Researcher: The target is Thioredoxin-like protein 1, from Endopterygota.
Target sequence: MGAVRIINDDRHFHGELASAGQKLVVVDFTASWCGPCQRIAPIFEQLSLKYPKAVFLKVDVDKCADTASVQDVRAMPTFIFYRKRAKLGQCQGADPVGLESKIQQFYGTGDSDDTDDTAADSLSGHVRNTDNAYYHIFVMILLAVILYYWNKYQ
Starting binder sequence: MTREEYIKKARELGKKIQKYLKEKYGLEVSYYDNSESDTYLLKVKGKGKISTKEFHKMMREVYKEYADEFPDNSPLTIILED

The predicted pose of the binder on its target:
């Protein structure tokens, strides 16, 4: 009933990312043994119909183990968002509200006439910061750098 | 099932899985919840020693071992951390 495409292997996965062009691609990394994955699956199908300008893919981590490993899937389920083959972000766990919120965030960004918006690049820049747990450390480092240069340019 | 019973079951299951992973694999596992954000996490500390393929194999064993305790609405998520 939904528009979700089942991925058979790594070549198929990358083919779908390439053929999507400018469209948002939402990938459900799932497994048959994962109860939460199965419970959110109908919601993922419904979202594929609600957001028809996005491409929805399903990847089973057992059938596509190399794909799941390369994409660094660290929770079940994991939903990864792509545009132009670049990772925009992800959702970990079976959180339907969070999933749709992320779709809305990225779906609207790609639909504007101003497609040269660098929002995707900004999210890619955030990927360098692998851990929000370091927020306070980053703030302290930034303050130290500011104070150091302020003192230097006195 | 009431929301309070649901949360209680998630916490109890989290403790069981934490103990299971520590005893079977020697892994450091912490539990985090926040009922306001409906967030219930088991954080498995891999420290670069566990590949994602190994993690998925562990998760398959956990879901099998505790199959009867993962109700349809279990909010618990298991995450591999560095």
């Amino acid at each position: 009933m939904g528009a979700v495409r089942i991925i058979n292997d790594d070549r198929h996965f990358h083919g779908e990312l390439a053929s999507a062009g400018q469209k948002l691609v939402v990938v459900d990394f799932t497994a048959s043994w994962c109860g939460p994955c199965q419970r959110i699956a109908p919601i993922f199908e419904q979202l594929s119909l609600k957001y028809p300008k996005a491409v929805f893919l399903k990847v089973d981590v057992d059938k596509c183990a190399d794909t799941a490993s390369v994409q660094d899937v660290r929770a079940m389920p994991t939903f990864i968002f792509y545009r132009k083959r670049a990772k925009l972000g992800q959702c970990q766990g079976a959180d339907p509200v969070g999933l749709e919120s992320k779709i809305q965030q990225f779906y609207g960004t790609g639909d504007s006439d101003d497609t040269d918006d660098t929002a995707a690049d900004s999210l890619s820049g955030h990927v360098r910061n692998t851990d929000n747990a370091y927020y306070h450390i980053f703030v302290m480092i930034l303050l130290a750098v500011i104070l150091y240069y302020w003192n230097k340019y006195q | 099932m009431t929301r309070e019973e649901y949360i209680k079951k998630a916490r109890e299951l989290g403790k069981k899985i934490q103990k299971y992973l520590k005893e079977k694999y020697g892994l450091e596992v912490s539990y985090y919840d926040n009922s306001e954000s409906d967030t219930y996490l088991l954080k498995v500390k891999g420290k670069g020693k566990i590949s994602t393929k190994e993690f998925h194999k562990m998760m398959r064993e956990v879901y099998k071992e505790y199959a009867d305790e993962f109700p349809d609405n279990s909010p618990l998520t298991i995450i591999l951390e560095d």
Everything said here about binding is read from computed models of the complex and the scores given to their interfaces, not from measurements. Could you give me your verdict on the first mutation, T39L: a predicted help, a hindrance, or neither for binding the target?

Modeller: Neither, really; predicted binding stays about level, so the parent sequence is unchanged. Thr39 is in strand 2 of the binder and has no steady contact with the target, and Leu39 has none either. The binder's Asn73 does pick up a contact with the target's Arg39, but that comes with no predicted gain. The likely reason for the flat result is that a greasier side chain has little to act on where it meets no target surface.

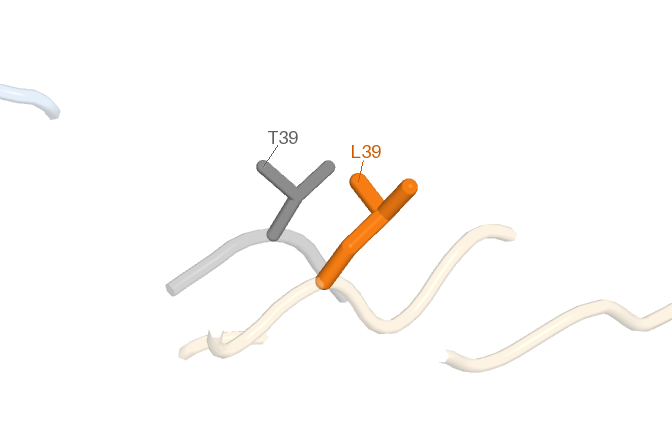
Close-up of T39L, with the old side chain in gray and the new one in orange; no target residue, which would be blue, is close enough to be drawn. Dashes in these pictures mark polar contacts in a single prediction; the text follows the consensus of the predictions, so the two can differ.

Researcher: True or false: compared with the parent sequence, F55W changes predicted binding very little.

Modeller: False; predicted binding improves, and this mutant becomes the new parent sequence. Position 55 is in helix 2. Phe55 rests against the target's Arg74, and Trp55 keeps that contact while its side chain adds a hydrogen bond to the backbone of Arg74. That bond is a plausible source of the gain, since tryptophan's side chain can hydrogen-bond and phenylalanine's cannot. The surroundings shift too. The binder's Thr52 gives up its hydrogen bond to Ser69 and its contact with Asp72 but still touches Ser69, Tyr63 now bonds to the backbone of Met76, and Phe70 reaches Pro36.

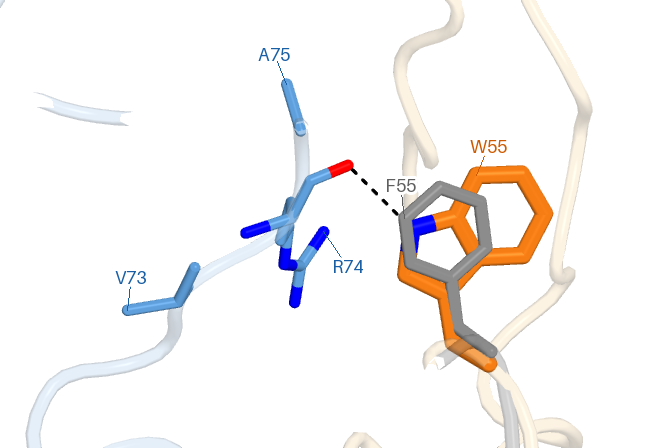
Close-up of F55W beside the target's Val73, Arg74 and Ala75.

Researcher: What's the predicted binding outcome of L80F?

Modeller: A reduction, and a large one, so the parent sequence stays as it is. Leu80 is in strand 3 of the binder, where its backbone pairs with the backbone of the target's Arg74 and its side chain lies against the same residue. Phe80 keeps both contacts. The one listed loss is elsewhere, where the binder's His56 no longer touches Val73. The contacts at position 80 therefore don't explain the size of the drop; the bulkier ring may simply fit less well, but that is a guess.

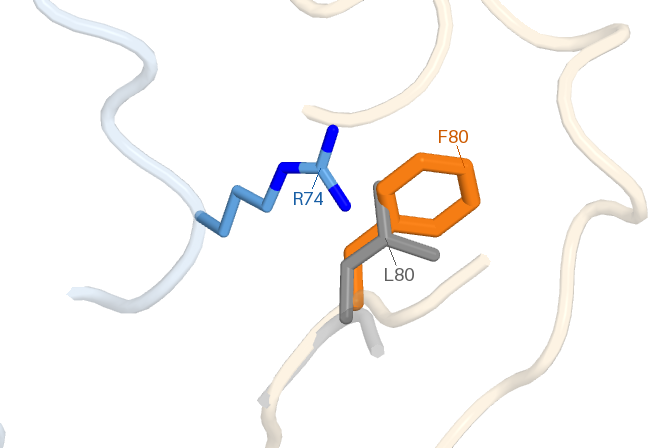
Close-up of L80F beside the target's Arg74.

Researcher: Explain how R60D changes predicted binding to the target.

Modeller: It erodes it badly, according to the model, and the mutant is dropped. Arg60, in helix 2, lies against the target's Trp33, with Asp62 close by. Asp60 has no reliably placed side chain in the model, so the contact with Trp33 can't be counted on. The mutation also swaps a positive charge for a negative one near an acidic target residue, and repulsion there probably contributes.

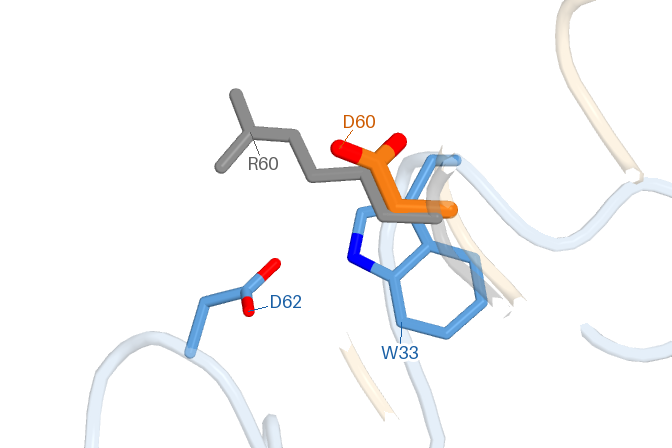
Close-up of R60D beside the target's Trp33 and Asp62.

Researcher: Tell me whether the double mutant T52I, M59L is predicted to bind the target better or worse than the parent sequence.

Modeller: Better, by prediction, and it becomes the new parent sequence. Both positions are in helix 2. Thr52 touches the target's Ser69; Ile52 keeps that contact and also reaches Arg74. Met59 and Leu59 both lie against Trp33, so the listed contact there is the same. The backbone of the binder's Leu80 gains a further hydrogen bond to Arg74. Ile52's larger greasy surface may help, but the two mutations arrive together, so the gain can't be assigned to either one.

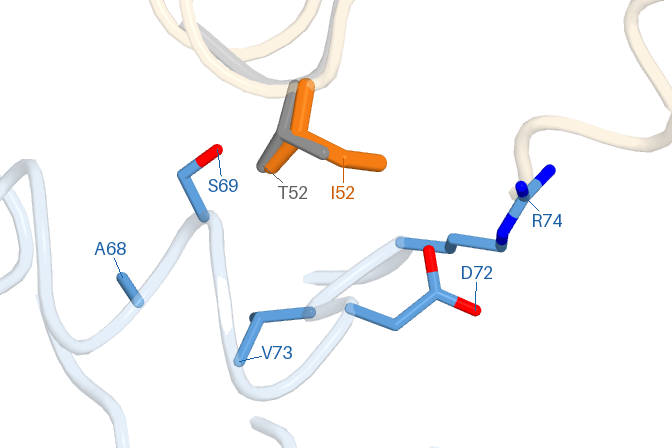
Close-up of T52I beside the target's Ala68, Ser69, Asp72, Val73 and Arg74.

Researcher: What is your verdict on D72E: a predicted help, a hindrance, or neither?

Modeller: Neither, really; the predictions put the two about level, and the parent sequence stands. Asp72 is in a loop of the binder and only grazes the target's Arg39. Glu72 does the same. Both side chains carry a negative charge, which probably explains why so little changes. Elsewhere the binder's Arg60 forms a salt bridge with the target's Asp62, yet no predicted benefit follows.

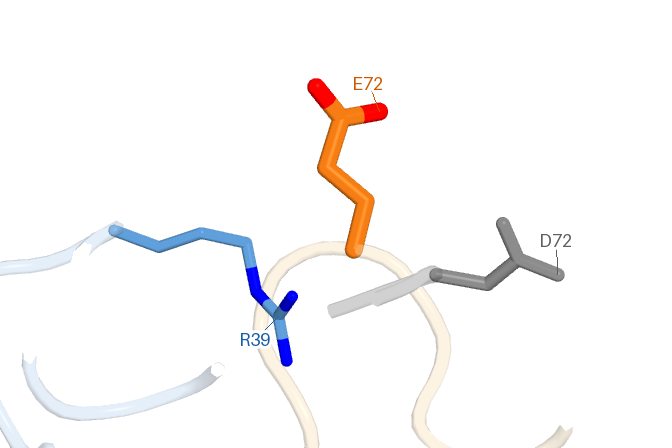
Close-up of D72E beside the target's Arg39.

Researcher: True or false: W55M, which replaces the tryptophan now at position 55, changes predicted binding very little compared with the parent sequence.

Modeller: False; predicted binding deteriorates sharply, and Trp55 stays. Met55 still touches the target's Arg74, but the side chain's hydrogen bond to the Arg74 backbone is gone. The binder's Phe70 also loses its contact with Pro36. Methionine is greasy and flexible, but it has neither an aromatic ring nor a group suited to replacing that bond, which is the likeliest reason for the loss.

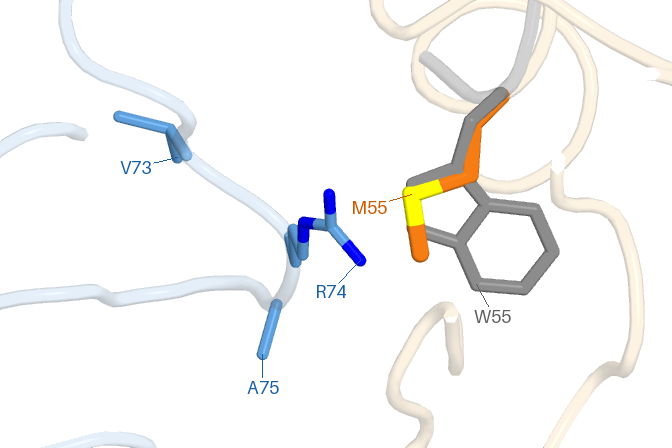
Close-up of W55M beside the target's Val73, Arg74 and Ala75.

Researcher: What's the predicted outcome of I52E?

Modeller: A large reduction, so the parent sequence keeps Ile52. Ile52 touches the target's Ser69 and Arg74. Glu52 holds on to Ser69 but loses Arg74, and it sits close to Asp72, which has the same charge. Nearby, the binder's Lys47 forms a salt bridge with Asp72 but also comes close to the like-charged Arg74. Lys53 loses its contacts with Ala65 and Asp66, including its salt bridge with Asp66. Repulsion between Glu52 and Asp72 is a reasonable part of the explanation.

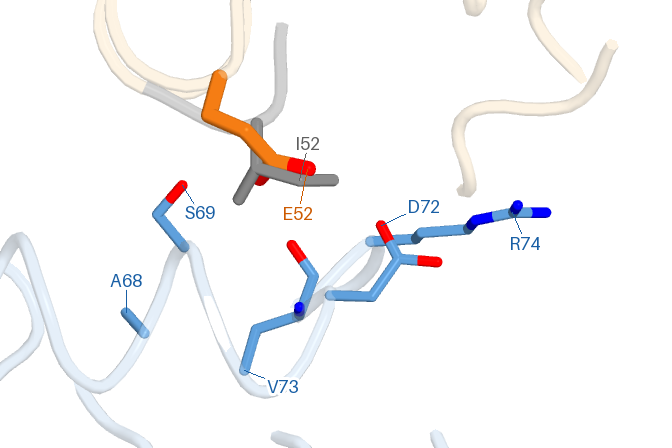
Close-up of I52E beside the target's Ala68, Ser69, Asp72, Val73 and Arg74.

Researcher: Explain how the double mutant L59Y, R60S changes predicted binding.

Modeller: It erodes predicted binding heavily, and neither mutation is kept. On paper Tyr59 looks richer than Leu59: it touches the target's Trp33, Ala75 and Met76 and bonds to the backbone of Met76. Ser60 still touches Trp33, as Arg60 does. The binder's Ile79 also gains contacts with Arg74 and Ala75. Against that, His56 loses Val73, Phe70 loses Pro36, and the backbone of Pro71 loses its hydrogen bond to Arg39. One possible reading is that the larger tyrosine disturbs the neighbouring contacts, but this mutant can't say which of its two mutations does the harm.

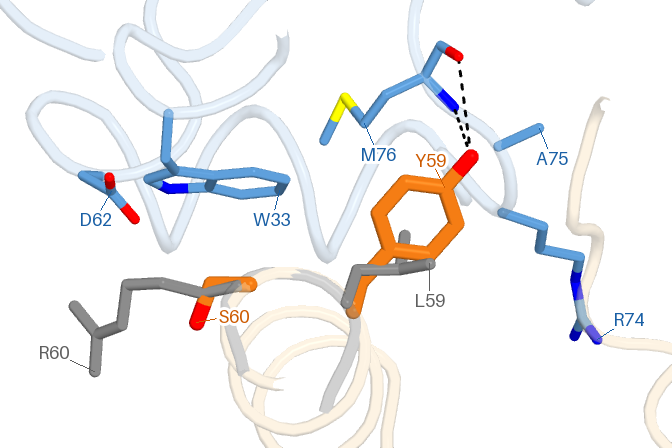
Close-up of L59Y and R60S beside the target's Trp33, Asp62, Arg74, Ala75 and Met76.

Researcher: Tell me whether H56E is predicted to leave the binder better or worse than the parent sequence.

Modeller: Worse, by a wide margin in the predictions, so His56 stays. It is in helix 2, where it touches the target's Val61 and Val73 and its side chain bonds to the backbone of Val73. Glu56 is not placed with any confidence, so none of those contacts can be relied on. A negatively charged side chain is probably a poor match for a spot lined by two valines.

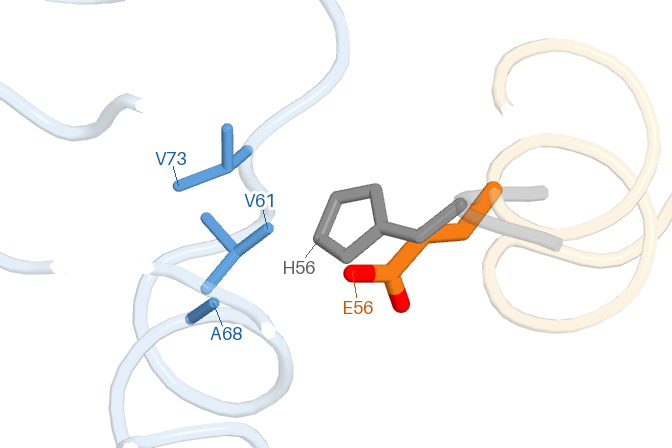
Close-up of H56E beside the target's Val61, Ala68 and Val73.

Researcher: What is your verdict on R60M: a predicted help, a hindrance, or neither?

Modeller: Neither, really; predicted binding is about equal, and the parent sequence keeps Arg60. Met60 lies against the target's Trp33 just as Arg60 does, and the binder's Ile79 gains a contact with Ala75. Set beside R60D, this suggests that a long side chain able to cover Trp33 is enough here, with or without the positive charge, while a short acidic one is not.

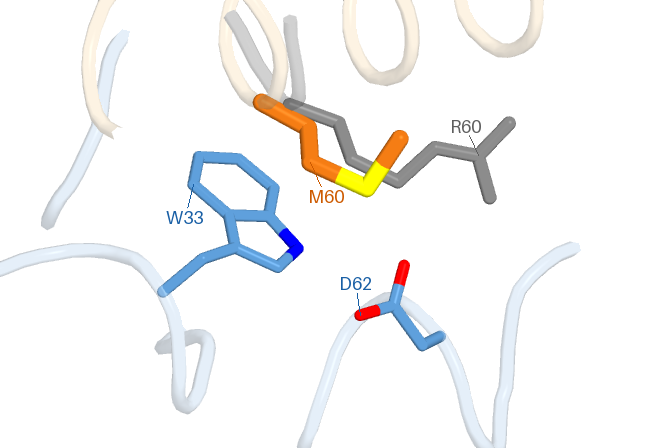
Close-up of R60M beside the target's Trp33 and Asp62.

Researcher: True or false: compared with the parent sequence, L59K changes predicted binding very little.

Modeller: False; predicted binding deteriorates greatly, and Leu59 stays. Leu59 lies against the target's Trp33. Lys59 has no dependable position in the model, so that contact is no longer assured. The likely problem is a charged group replacing a greasy one against an aromatic surface.

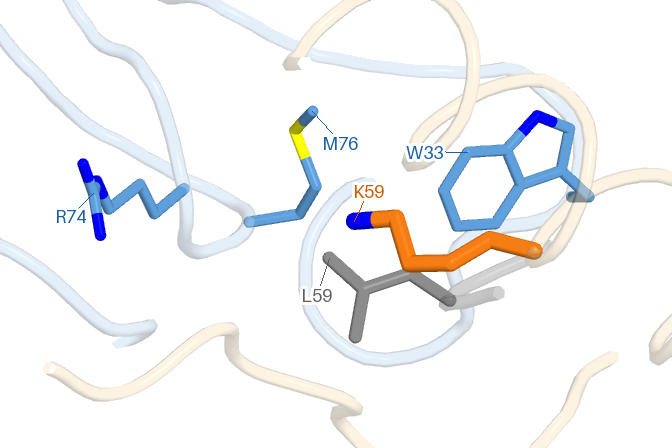
Close-up of L59K beside the target's Trp33, Arg74 and Met76.

Researcher: What's the predicted binding outcome of P71N?

Modeller: An improvement, and the mutant becomes the new parent sequence. Position 71 is at the end of helix 2. The backbone of Pro71 bonds to the target's Arg39; Asn71 loses that and makes only a marginal contact with Gly35. The gains are elsewhere: the binder's Tyr6 touches Lys152, Asp38 forms a salt bridge with Lys152, and Arg60 forms one with Asp62. These opposite-charge pairs may account for the better prediction, but the contacts of Asn71 itself do not.

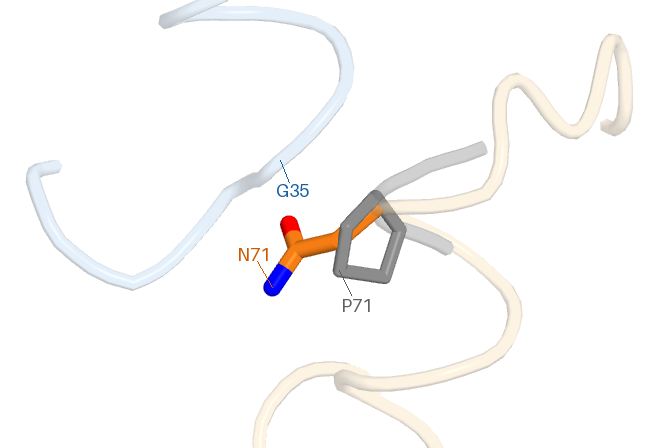
Close-up of P71N beside the target's Gly35, with the old binder laid onto the new pose.

Researcher: Explain how I52P changes predicted binding to the target.

Modeller: It erodes it, plainly though not drastically by the model's estimate, and the parent sequence is unchanged. Pro52 keeps Ser69 but loses Arg74. The binder's Lys53 loses Ala65, and both contacts with Lys152, from Tyr6 and Asp38, disappear. Proline is generally a poor fit within a helix, which is a likely reason for the disturbance.

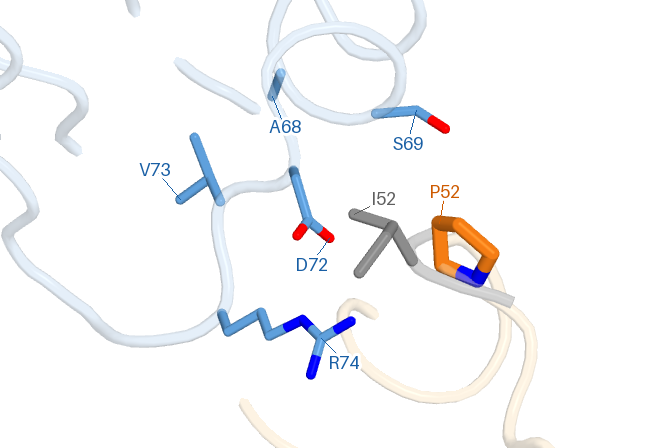
Close-up of I52P beside the target's Ala68, Ser69, Asp72, Val73 and Arg74.

Researcher: Tell me whether Y63V is predicted to bind better or worse than the parent sequence.

Modeller: Worse, and by a large predicted margin, so Tyr63 stays. From helix 2, Tyr63 touches the target's Trp33, Cys34 and Pro36, and its side chain bonds to the backbone of Met76. Val63 keeps only Trp33. Further away, the Lys152 contacts of Tyr6 and Asp38 go, as does His56's contact with Ala68. Valine is smaller and has no hydroxyl group, so it probably can't fill the same space or replace the bond.

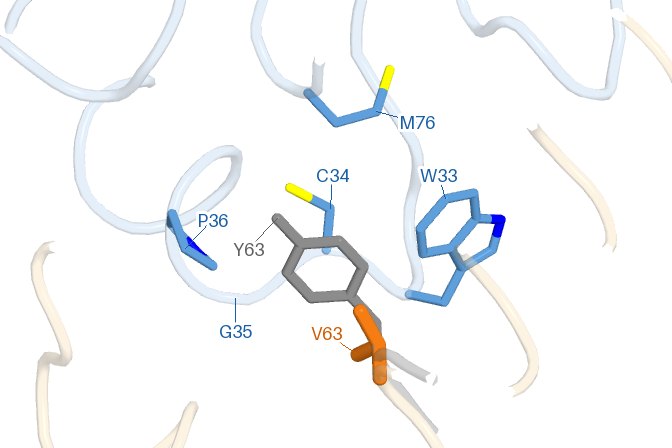
Close-up of Y63V beside the target's Trp33, Cys34, Gly35, Pro36 and Met76.

Researcher: What is your verdict on I79V: a predicted help, a hindrance, or neither?

Modeller: Neither, really; the predictions show no real difference, and the parent sequence keeps Ile79. In strand 3, Ile79 has only light contact with the target's Arg74, Ala75 and Gln92. Val79 sits more firmly against Arg74 and Ala75, while the binder's Asn73 loses its contact with Asn151. Both side chains are greasy and similar in size, which fits the level result.

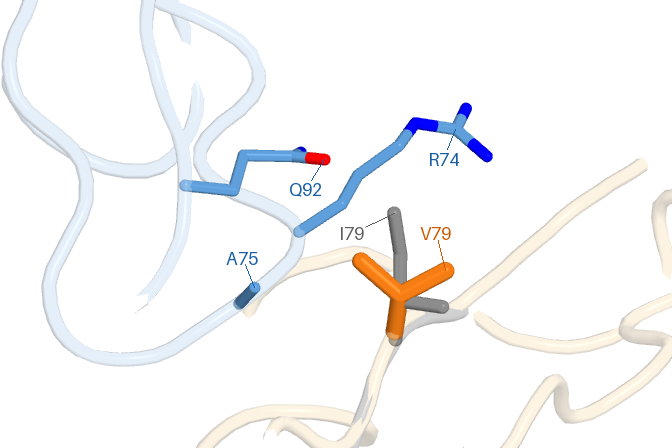
Close-up of I79V beside the target's Arg74, Ala75 and Gln92.

Researcher: True or false: the double mutant D38N, W55M changes predicted binding very little compared with the parent sequence.

Modeller: False; predicted binding deteriorates, and neither mutation is kept. Asp38, in strand 2, holds a salt bridge with the target's Lys152; the uncharged Asn38 has no steady contact. Met55 again touches Arg74 without the backbone bond that Trp55 makes. Tyr6 loses Lys152, and Asn73 loses its contact with Asn151 and its bond to that residue's backbone. W55M is also harmful alone, in an earlier parent sequence, so it probably contributes here. The separate effect of D38N remains unknown.

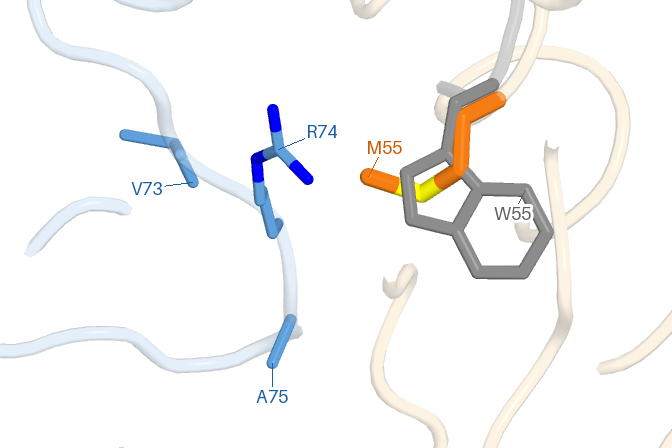
Close-up of W55M beside the target's Val73, Arg74 and Ala75.

Researcher: Which sequence is the overall best, then?

Modeller: The P71N mutant, which also carries F55W, T52I and M59L. It is predicted to bind far better than the starting sequence.
Final binder sequence: MTREEYIKKARELGKKIQKYLKEKYGLEVSYYDNSESDTYLLKVKGKGKISIKEWHKMLREVYKEYADEFNDNSPLTIILED

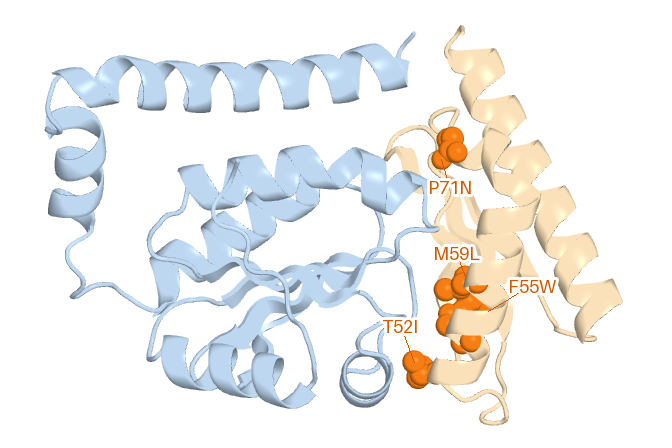
The whole final complex, with the target in pale blue, the binder in pale orange and the side chains that differ from the start as orange spheres.

Researcher: What does this target want from a binder?

Modeller: The predictions favor a helix that presents a mostly greasy and aromatic face, with polar groups at a few set points. Position 55 wants tryptophan, which covers the target's Arg74 and bonds to its backbone; phenylalanine and methionine both do less well. Position 63 wants tyrosine, to fill the space around Trp33, Cys34 and Pro36 and bond to Met76. Position 56 favors histidine over glutamate beside Val61 and Val73.

Position 59 favors a greasy side chain against Trp33. Lysine fails there, and tyrosine does badly in a mutant that also changes Arg60. Position 52 suits isoleucine better than glutamate or proline, though its advantage over threonine is never tested apart from M59L. Position 60 accepts arginine or methionine but not aspartate. In strand 3, position 80 prefers leucine to phenylalanine, while position 79 takes isoleucine or valine.

Charge matters most where it meets its opposite: the binder's Lys53 with Asp66, Arg60 with Asp62, Asp82 with Arg74, and Asp38 with Lys152. Those pairs are present in the final model, but no mutation tests any of them cleanly. The clearest things to avoid are acidic side chains at positions 52, 56 and 60, lysine at 59, and proline at 52. It is also unwise to judge a mutation by its own contacts alone, since L80F keeps its contacts and fares badly, while P71N loses one and fares well.